# Editing a minibinder against a cyanobacterial phosphopeptide-binding protein

The target is a phosphopeptide-binding protein from Cyanobacteriota, or possibly one domain of it.

Target sequence: MMDGFGLDPIPRRQRLLPETTHLVVLNGPQKNRLFPLTQMRSLVGRNDPPHCRVDIDLNDCELSNPPMVSRRHALLQWQDGSLQIRDLGSRNGTFINEKKLDVPPNQKFSEPVALEIGSRIRLGNIQLEVINRE

Starting minibinder, 65 residues: SKALQEFFDVWDKFDEKSKDMEKTDAQYDDPQNYLILGIELSDNPEKLEEAKEQMKKDYKKLFGQ

Every structure here, and every shift in binding for better or worse, comes from computation and has not been checked by experiment.

## The binder's second helix

What happens with tyrosine in place of the binder's Ile39, which rests against the target's Leu75, Arg86 and Phe109? The edit is predicted to be damaging, and the starting sequence remains the working design. The variant cannot be placed reliably on the target, so its contacts are unknown. A long ring with a polar tip may fit poorly where a compact, branched hydrocarbon sat.

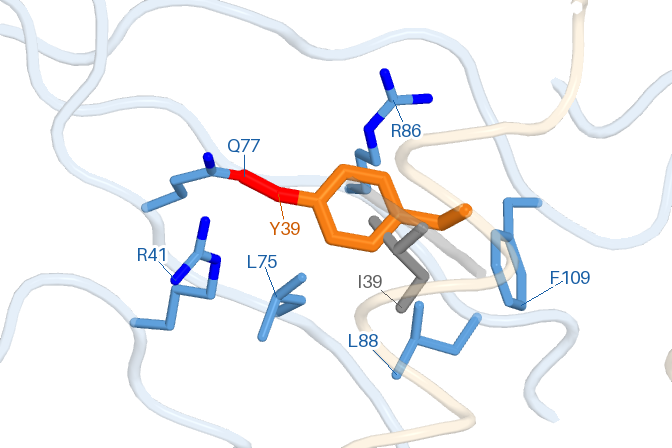
Tyrosine (orange, the new side chain) in place of Ile39 (gray, the old one), with target residues in blue, including Leu75, Arg86 and Phe109. Only one of the repeated predictions is pictured each time, with dashes for its possible hydrogen bonds; the text goes by what most predictions agree on, which may be fewer bonds.

How about valine in place of that same Ile39, together with phenylalanine in place of Tyr28, which leans on the target's Pro50? The pair makes a poorer predicted binder and is dropped. Again there is no trustworthy model of the complex. Valine may be too short to fill isoleucine's space, but this step cannot separate the two edits.

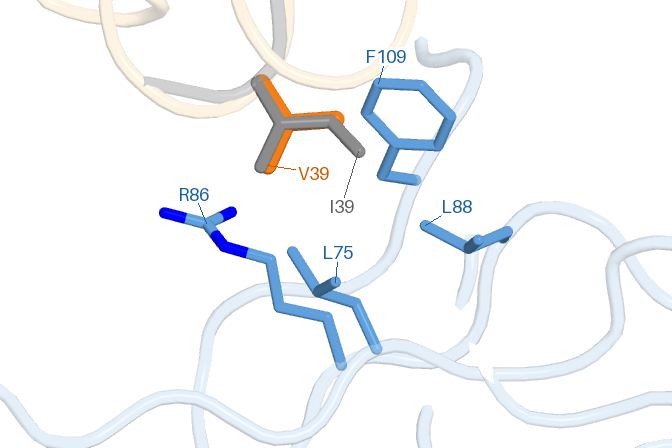
Valine in place of Ile39, overlaid on the earlier design's pose beside the target's Leu75, Arg86, Leu88 and Phe109.

What does lysine do in place of Gln32, which touches the target's Leu43 and hydrogen-bonds to the backbone of its Arg53? The modelled interaction gets stronger, and Lys32 enters the working design. It still meets Leu43 and trades the hydrogen bond for a salt bridge to the target's Asp55, while the binder's Leu35 also reaches Leu43. Lysine probably suits this spot because it offers a hydrocarbon stem to the leucine and a positive tip to the aspartate.

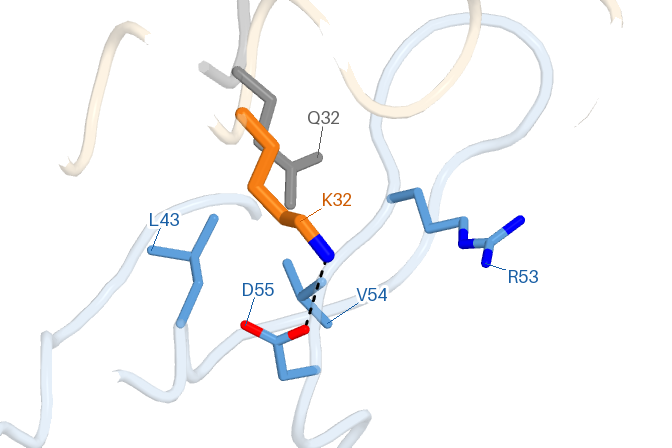
Lysine in place of Gln32, with the target's Leu43, Arg53, Val54 and Asp55.

## The binder's Glu40 and flanking helices

Does lysine in place of Glu46, a third-helix residue with no lasting target contact, make a difference? The calculation disfavors it, so glutamate stays. Lysine does not engage the target either, but the binder's Lys32 and Ile36 lose their packing against the target's Asp55 and Leu75, respectively. Any effect seems to be indirect.

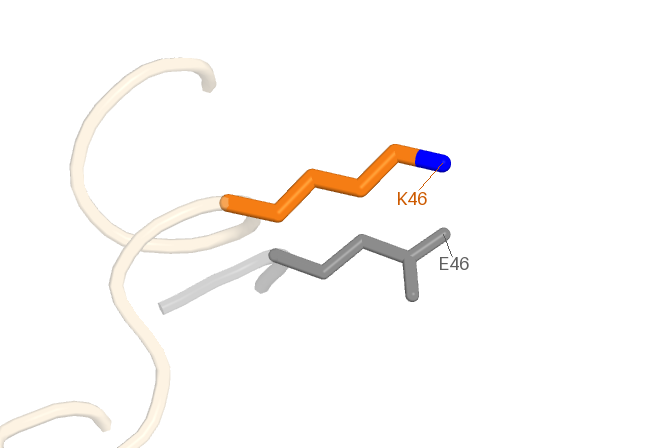
Lysine in place of Glu46, with no target residue near enough to show.

What comes of aspartate in place of Glu40, which lies against the target's Arg41 and forms a salt bridge with it? The modelled interface deteriorates sharply, and the edit is discarded. No dependable bound arrangement emerges. Aspartate has the same charge but is one carbon shorter, which suggests that reach matters here.

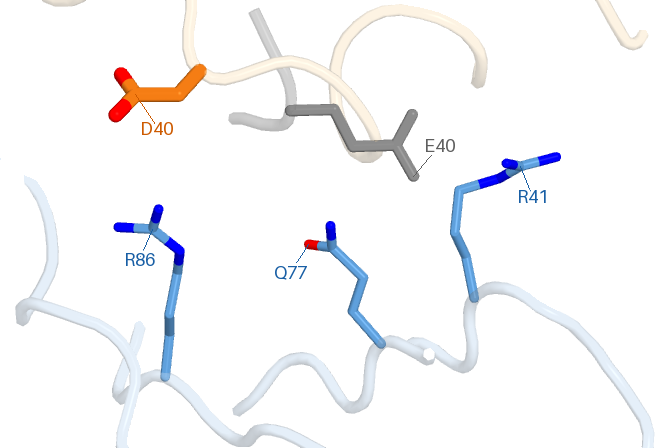
Aspartate in place of Glu40, laid onto the earlier pose with the target's Arg41, Gln77 and Arg86.

What if two charges are reversed, with glutamate in place of Lys13 and lysine in place of Glu49? Neither original residue holds a contact with the target. The combination is predicted to be advantageous, and both edits are carried forward. The new side chains also stay off the target, so contacts do not explain the gain, and neither edit can be credited alone.

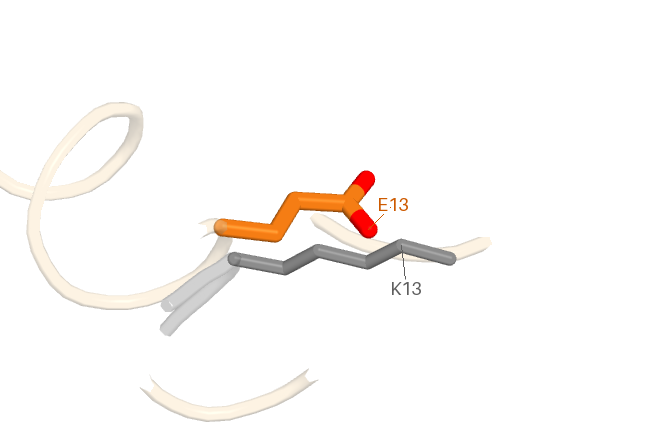
Glutamate in place of Lys13, with the target too distant to draw.

How does the binder fare with tyrosine in place of Phe7, a first-helix residue that makes no stable target contact? It becomes a much poorer predicted binder, and Phe7 is retained. Tyrosine finds no partner on the target, while the binder's Ser42 loses touch with the target's Phe109. That alone hardly explains so large a change.

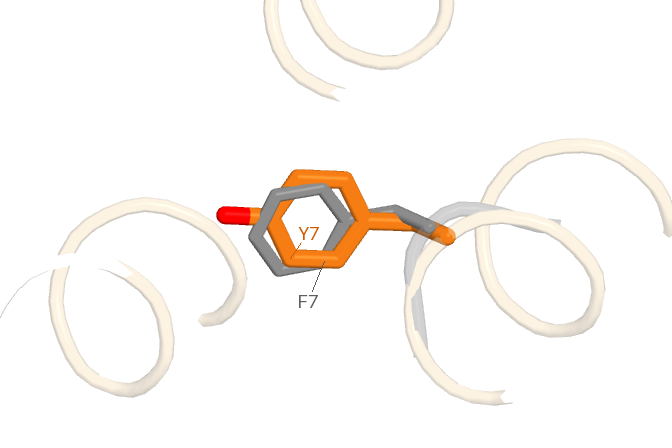
Tyrosine in place of Phe7, with no target residue in range.

## The salt bridges

What follows from tyrosine in place of Asp15 and glutamine in place of Glu40? Asp15 pairs with the target's Arg72, while Glu40 pairs with its Arg41 and, in the working design, hydrogen-bonds to its Gln77. The calculation strongly disfavors the variant, and neither edit is kept. Its position on the target is uncertain. Removing negative charges that face arginines is a plausible cause, though each edit's share is unknown.

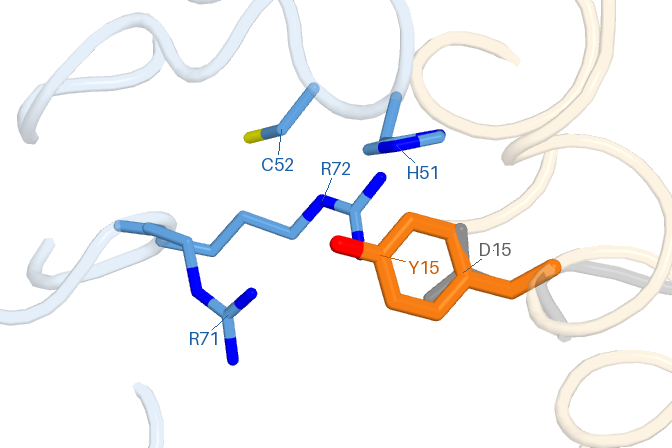
Tyrosine in place of Asp15, superimposed on the earlier pose near the target's His51, Cys52, Arg71 and Arg72.

And glutamine in place of Asp12, with histidine in place of Lys32? Asp12 forms a salt bridge with the target's Lys108, and Lys32 spans the target's Leu43 and Asp55. The modelled interaction gets much weaker, so the working design stands. Gln12 has no steady partner, and His32 touches the target's Leu43 and Arg53 but offers Asp55 only a hydrogen bond.

Elsewhere, the binder's Phe8, Asp15 and Tyr28 lose their respective contacts with the target's Lys108, Arg72 and Pro50, and the binder's Asp43 comes near the like-charged Glu111 of the target. Giving up these charge pairs together may let the whole binder shift.

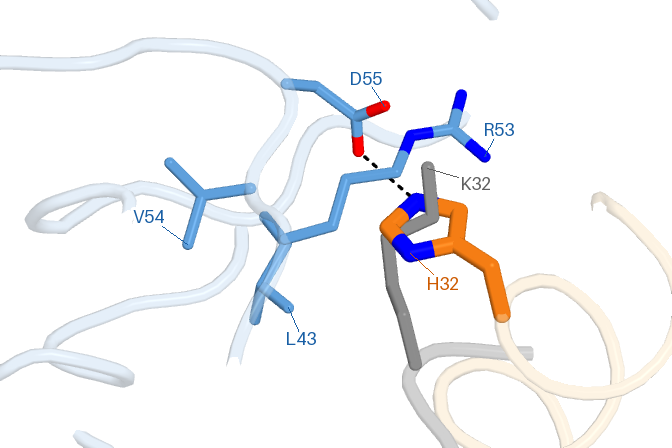
Histidine in place of Lys32, with the target's Leu43, Arg53, Val54 and Asp55.

## Around the target's Pro50 and His51

What is the effect of asparagine in place of Asp20, a binder loop residue without a persistent target contact? It is predicted to be damaging and is left out. Asparagine removes a charge while keeping nearly the same shape, but it makes no steady contact either, so the interface offers no clear reason.

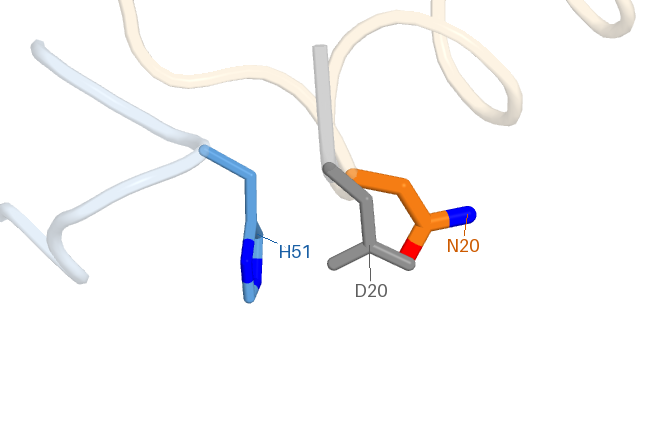
Asparagine in place of Asp20, near the target's His51.

What about alanine in place of Pro31, which sits in the second helix and only grazes the target's Arg72? The modelled interface improves greatly, and Ala31 joins the working design. Alanine itself has no lasting contact with the target, but new hydrogen bonds appear elsewhere. The binder's Asp15 bonds to the target's His51, its Lys19 pairs with His51 backbone to backbone, and its Lys23 reaches the backbone of the target's Pro50.

Proline restricts the backbone and lacks the amide hydrogen used in helical bonding, whereas alanine fits helices well. The edit may therefore let the binder settle more closely against this target loop.

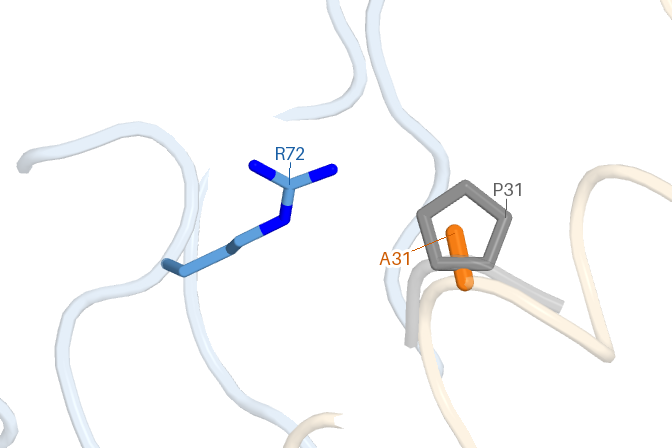
Alanine in place of Pro31, beside the target's Arg72.

How does glutamine do in place of Tyr28, whose ring now lies across the target's Pro50, Cys52 and Arg53? It is predicted to be very damaging, and tyrosine stays. Gln28 touches the target's Pro50, His51 and Arg53 and hydrogen-bonds to the Pro50 backbone, but no longer meets Cys52.

Nearby, the binder's Asp15 loses its bond to His51, and Lys19 loses its packing and backbone pairing there. Different hydrogen bonds link the binder's Lys19 and Met21 to His51, and its Glu22 meets Pro50, without making up the loss. A broad aromatic face probably supports this loop better than a flexible amide does.

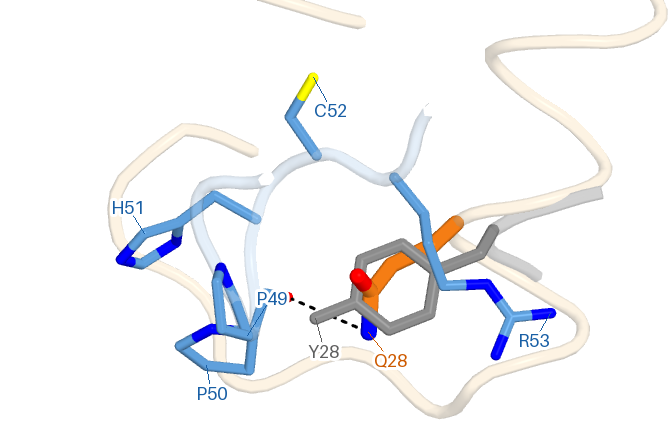
Glutamine in place of Tyr28, with the target's loop from Pro49 to Arg53.

## The rim and the binder's outer surface

What happens with lysine in place of Asp9, a first-helix residue with no regular target partner? The edit is predicted to be tolerated, with no clear gain, and is not adopted. Lysine also stays free of the target, which may be why the charge reversal matters so little.

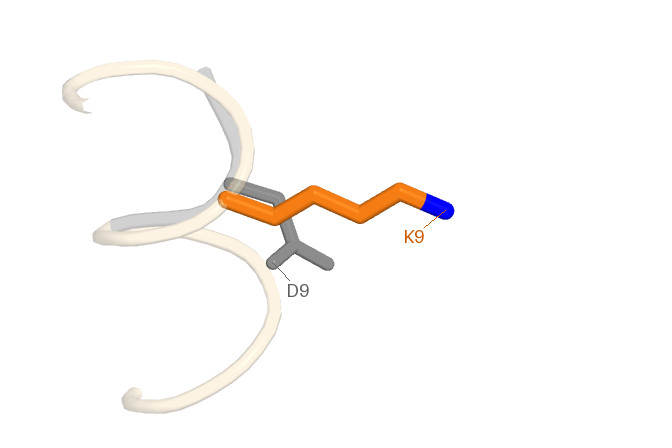
Lysine in place of Asp9, with no target residue close enough to draw.

How does asparagine in place of Asp20 play out now that the aspartate brushes the target's Pro50? The modelled interaction is about the same, and Asp20 remains. Asparagine brushes Pro50 just as lightly. This edit was disfavored before Ala31 arrived, so its cost may depend on the surrounding design.

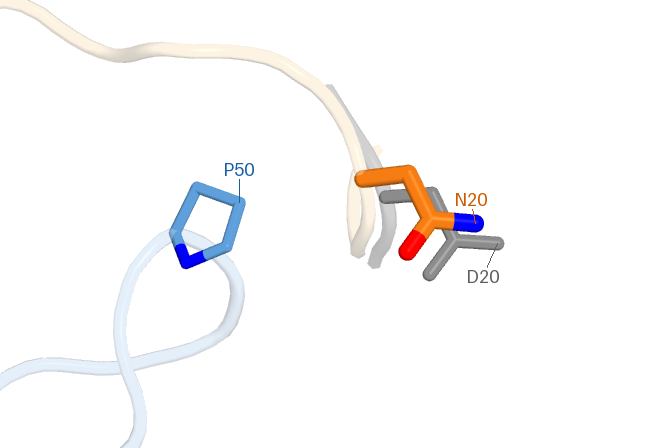
Asparagine in place of Asp20, next to the target's Pro50.

What does methionine bring in place of Lys52, which lies in the binder's third helix without engaging the target? The calculation has no real preference, so lysine is kept. Methionine forms no stable target contact, and its hydrophobic side chain presumably has nothing to add to the interface from there.

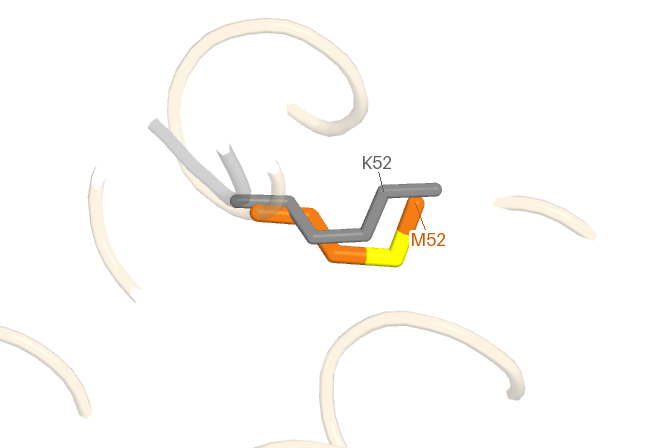
Methionine in place of the binder's Lys52, with the target out of range.

What about phenylalanine alone in place of Tyr28, against the target's Pro50, Cys52 and Arg53? The modelled interface holds about level, and the working design keeps tyrosine. Phenylalanine covers the same residues. Set beside the glutamine result, this suggests that the ring matters and the hydroxyl is dispensable. It also points to Val39 as the likelier problem in the earlier paired step, although the rest of the binder has changed since.

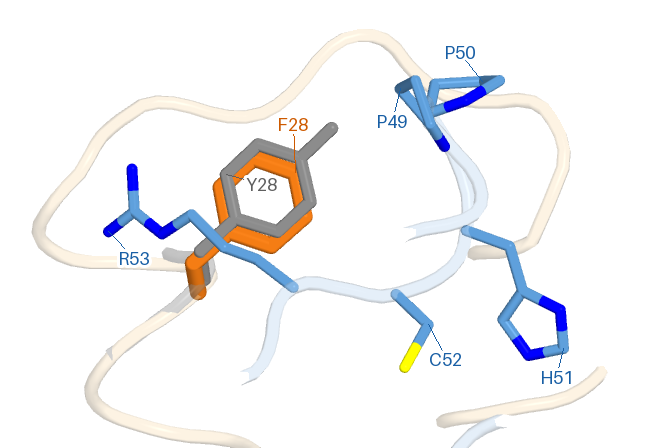
Phenylalanine in place of Tyr28, with the target's Pro49, Pro50, His51, Cys52 and Arg53.

Does threonine in place of Ser18, which just skims the target's Pro50, change the picture? Predicted binding is essentially unchanged, and the edit is set aside. Threonine has no consistent target contact, so serine's faint touch probably contributes little.

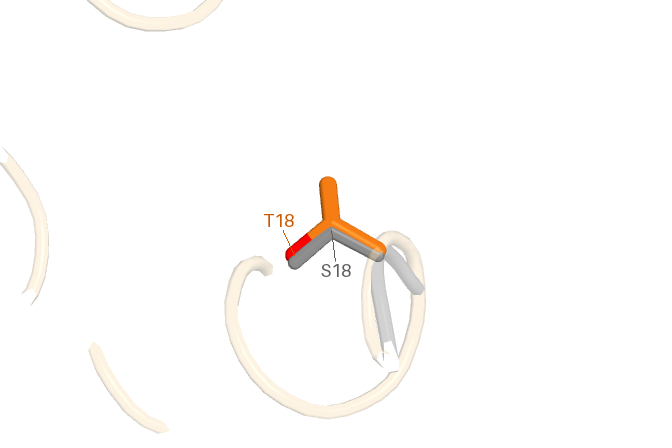
Threonine in place of Ser18, with no target residue near enough to appear.

What does tyrosine in place of Phe7 do in the present working design, where Phe7 still lacks a steady target contact? This time it is predicted to be tolerated, though it is not taken up. Tyrosine again stays off the target. Only Ala31 distinguishes this step from the earlier, strongly disfavored one, and contacts at position 7 do not explain the difference.

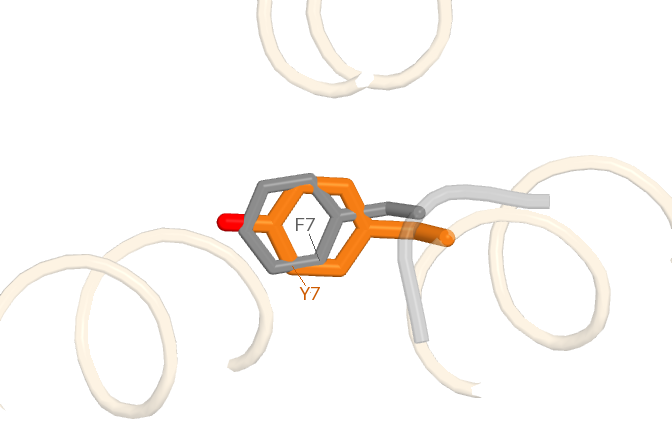
Tyrosine in place of Phe7, too far from the target for any of its residues to be drawn.

And how does lysine in place of Glu46, still without a target partner, fare in this setting? It is neither favored nor disfavored by the calculation, and glutamate stays. Lysine again makes no lasting contact, and the packing losses seen earlier do not recur. An edit's predicted effect in one design need not transfer to the next.

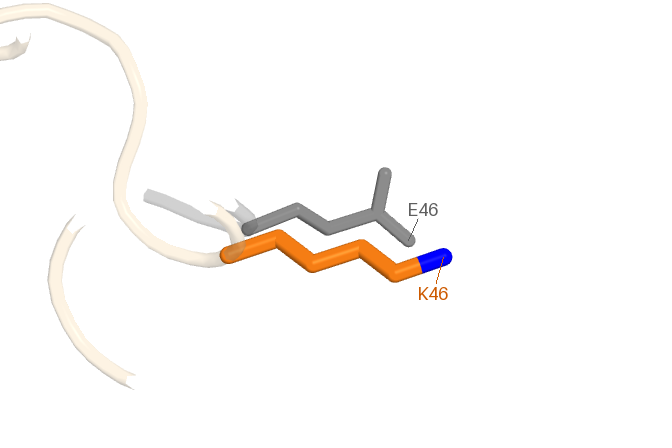
Lysine in place of Glu46, with no target residue within drawing distance.

## The interface as a whole

The best design overall carries lysine in place of Gln32, glutamate in place of Lys13, lysine in place of Glu49 and alanine in place of Pro31. It is a far better predicted binder than the starting design, and its interface is modelled with confidence.

Final sequence: SKALQEFFDVWDEFDEKSKDMEKTDAQYDDAKNYLILGIELSDNPEKLKEAKEQMKKDYKKLFGQ

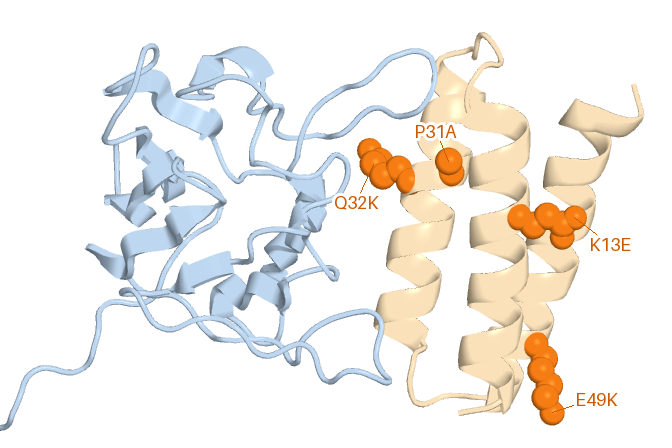
The final complex, with the target in pale blue, the binder in pale orange and the side chains that differ from the start as orange spheres.

The predictions favor a binder that combines hydrophobic packing with well-placed charges. The binder's Leu35, Ile36 and Ile39 cover a patch that includes the target's Leu43, Leu75 and Phe109. From the first helix, Leu4 and Phe8 also meet Phe109, and Trp11 rests on the target's Arg72. Isoleucine is the preferred residue of those tried at binder position 39. Position 28 calls for an aromatic ring, either tyrosine or phenylalanine, against the target's Pro50 loop.

Acidic side chains at binder positions 12, 15 and 40 pair with the target's Lys108, Arg72 and Arg41, respectively, and the binder's Asp25 and Asp29 pair with the target's Arg53. Position 40 appears to need the length of glutamate. Lysine is favored at position 32, opposite the target's Asp55, and alanine is strongly favored over proline at position 31.

The calculations argue against tyrosine at binder position 39, a shorter acid at 40, glutamine at 28, and combinations that strip away salt bridges. Edits away from the interface are less consistent, and are best judged afresh in the design that will carry them.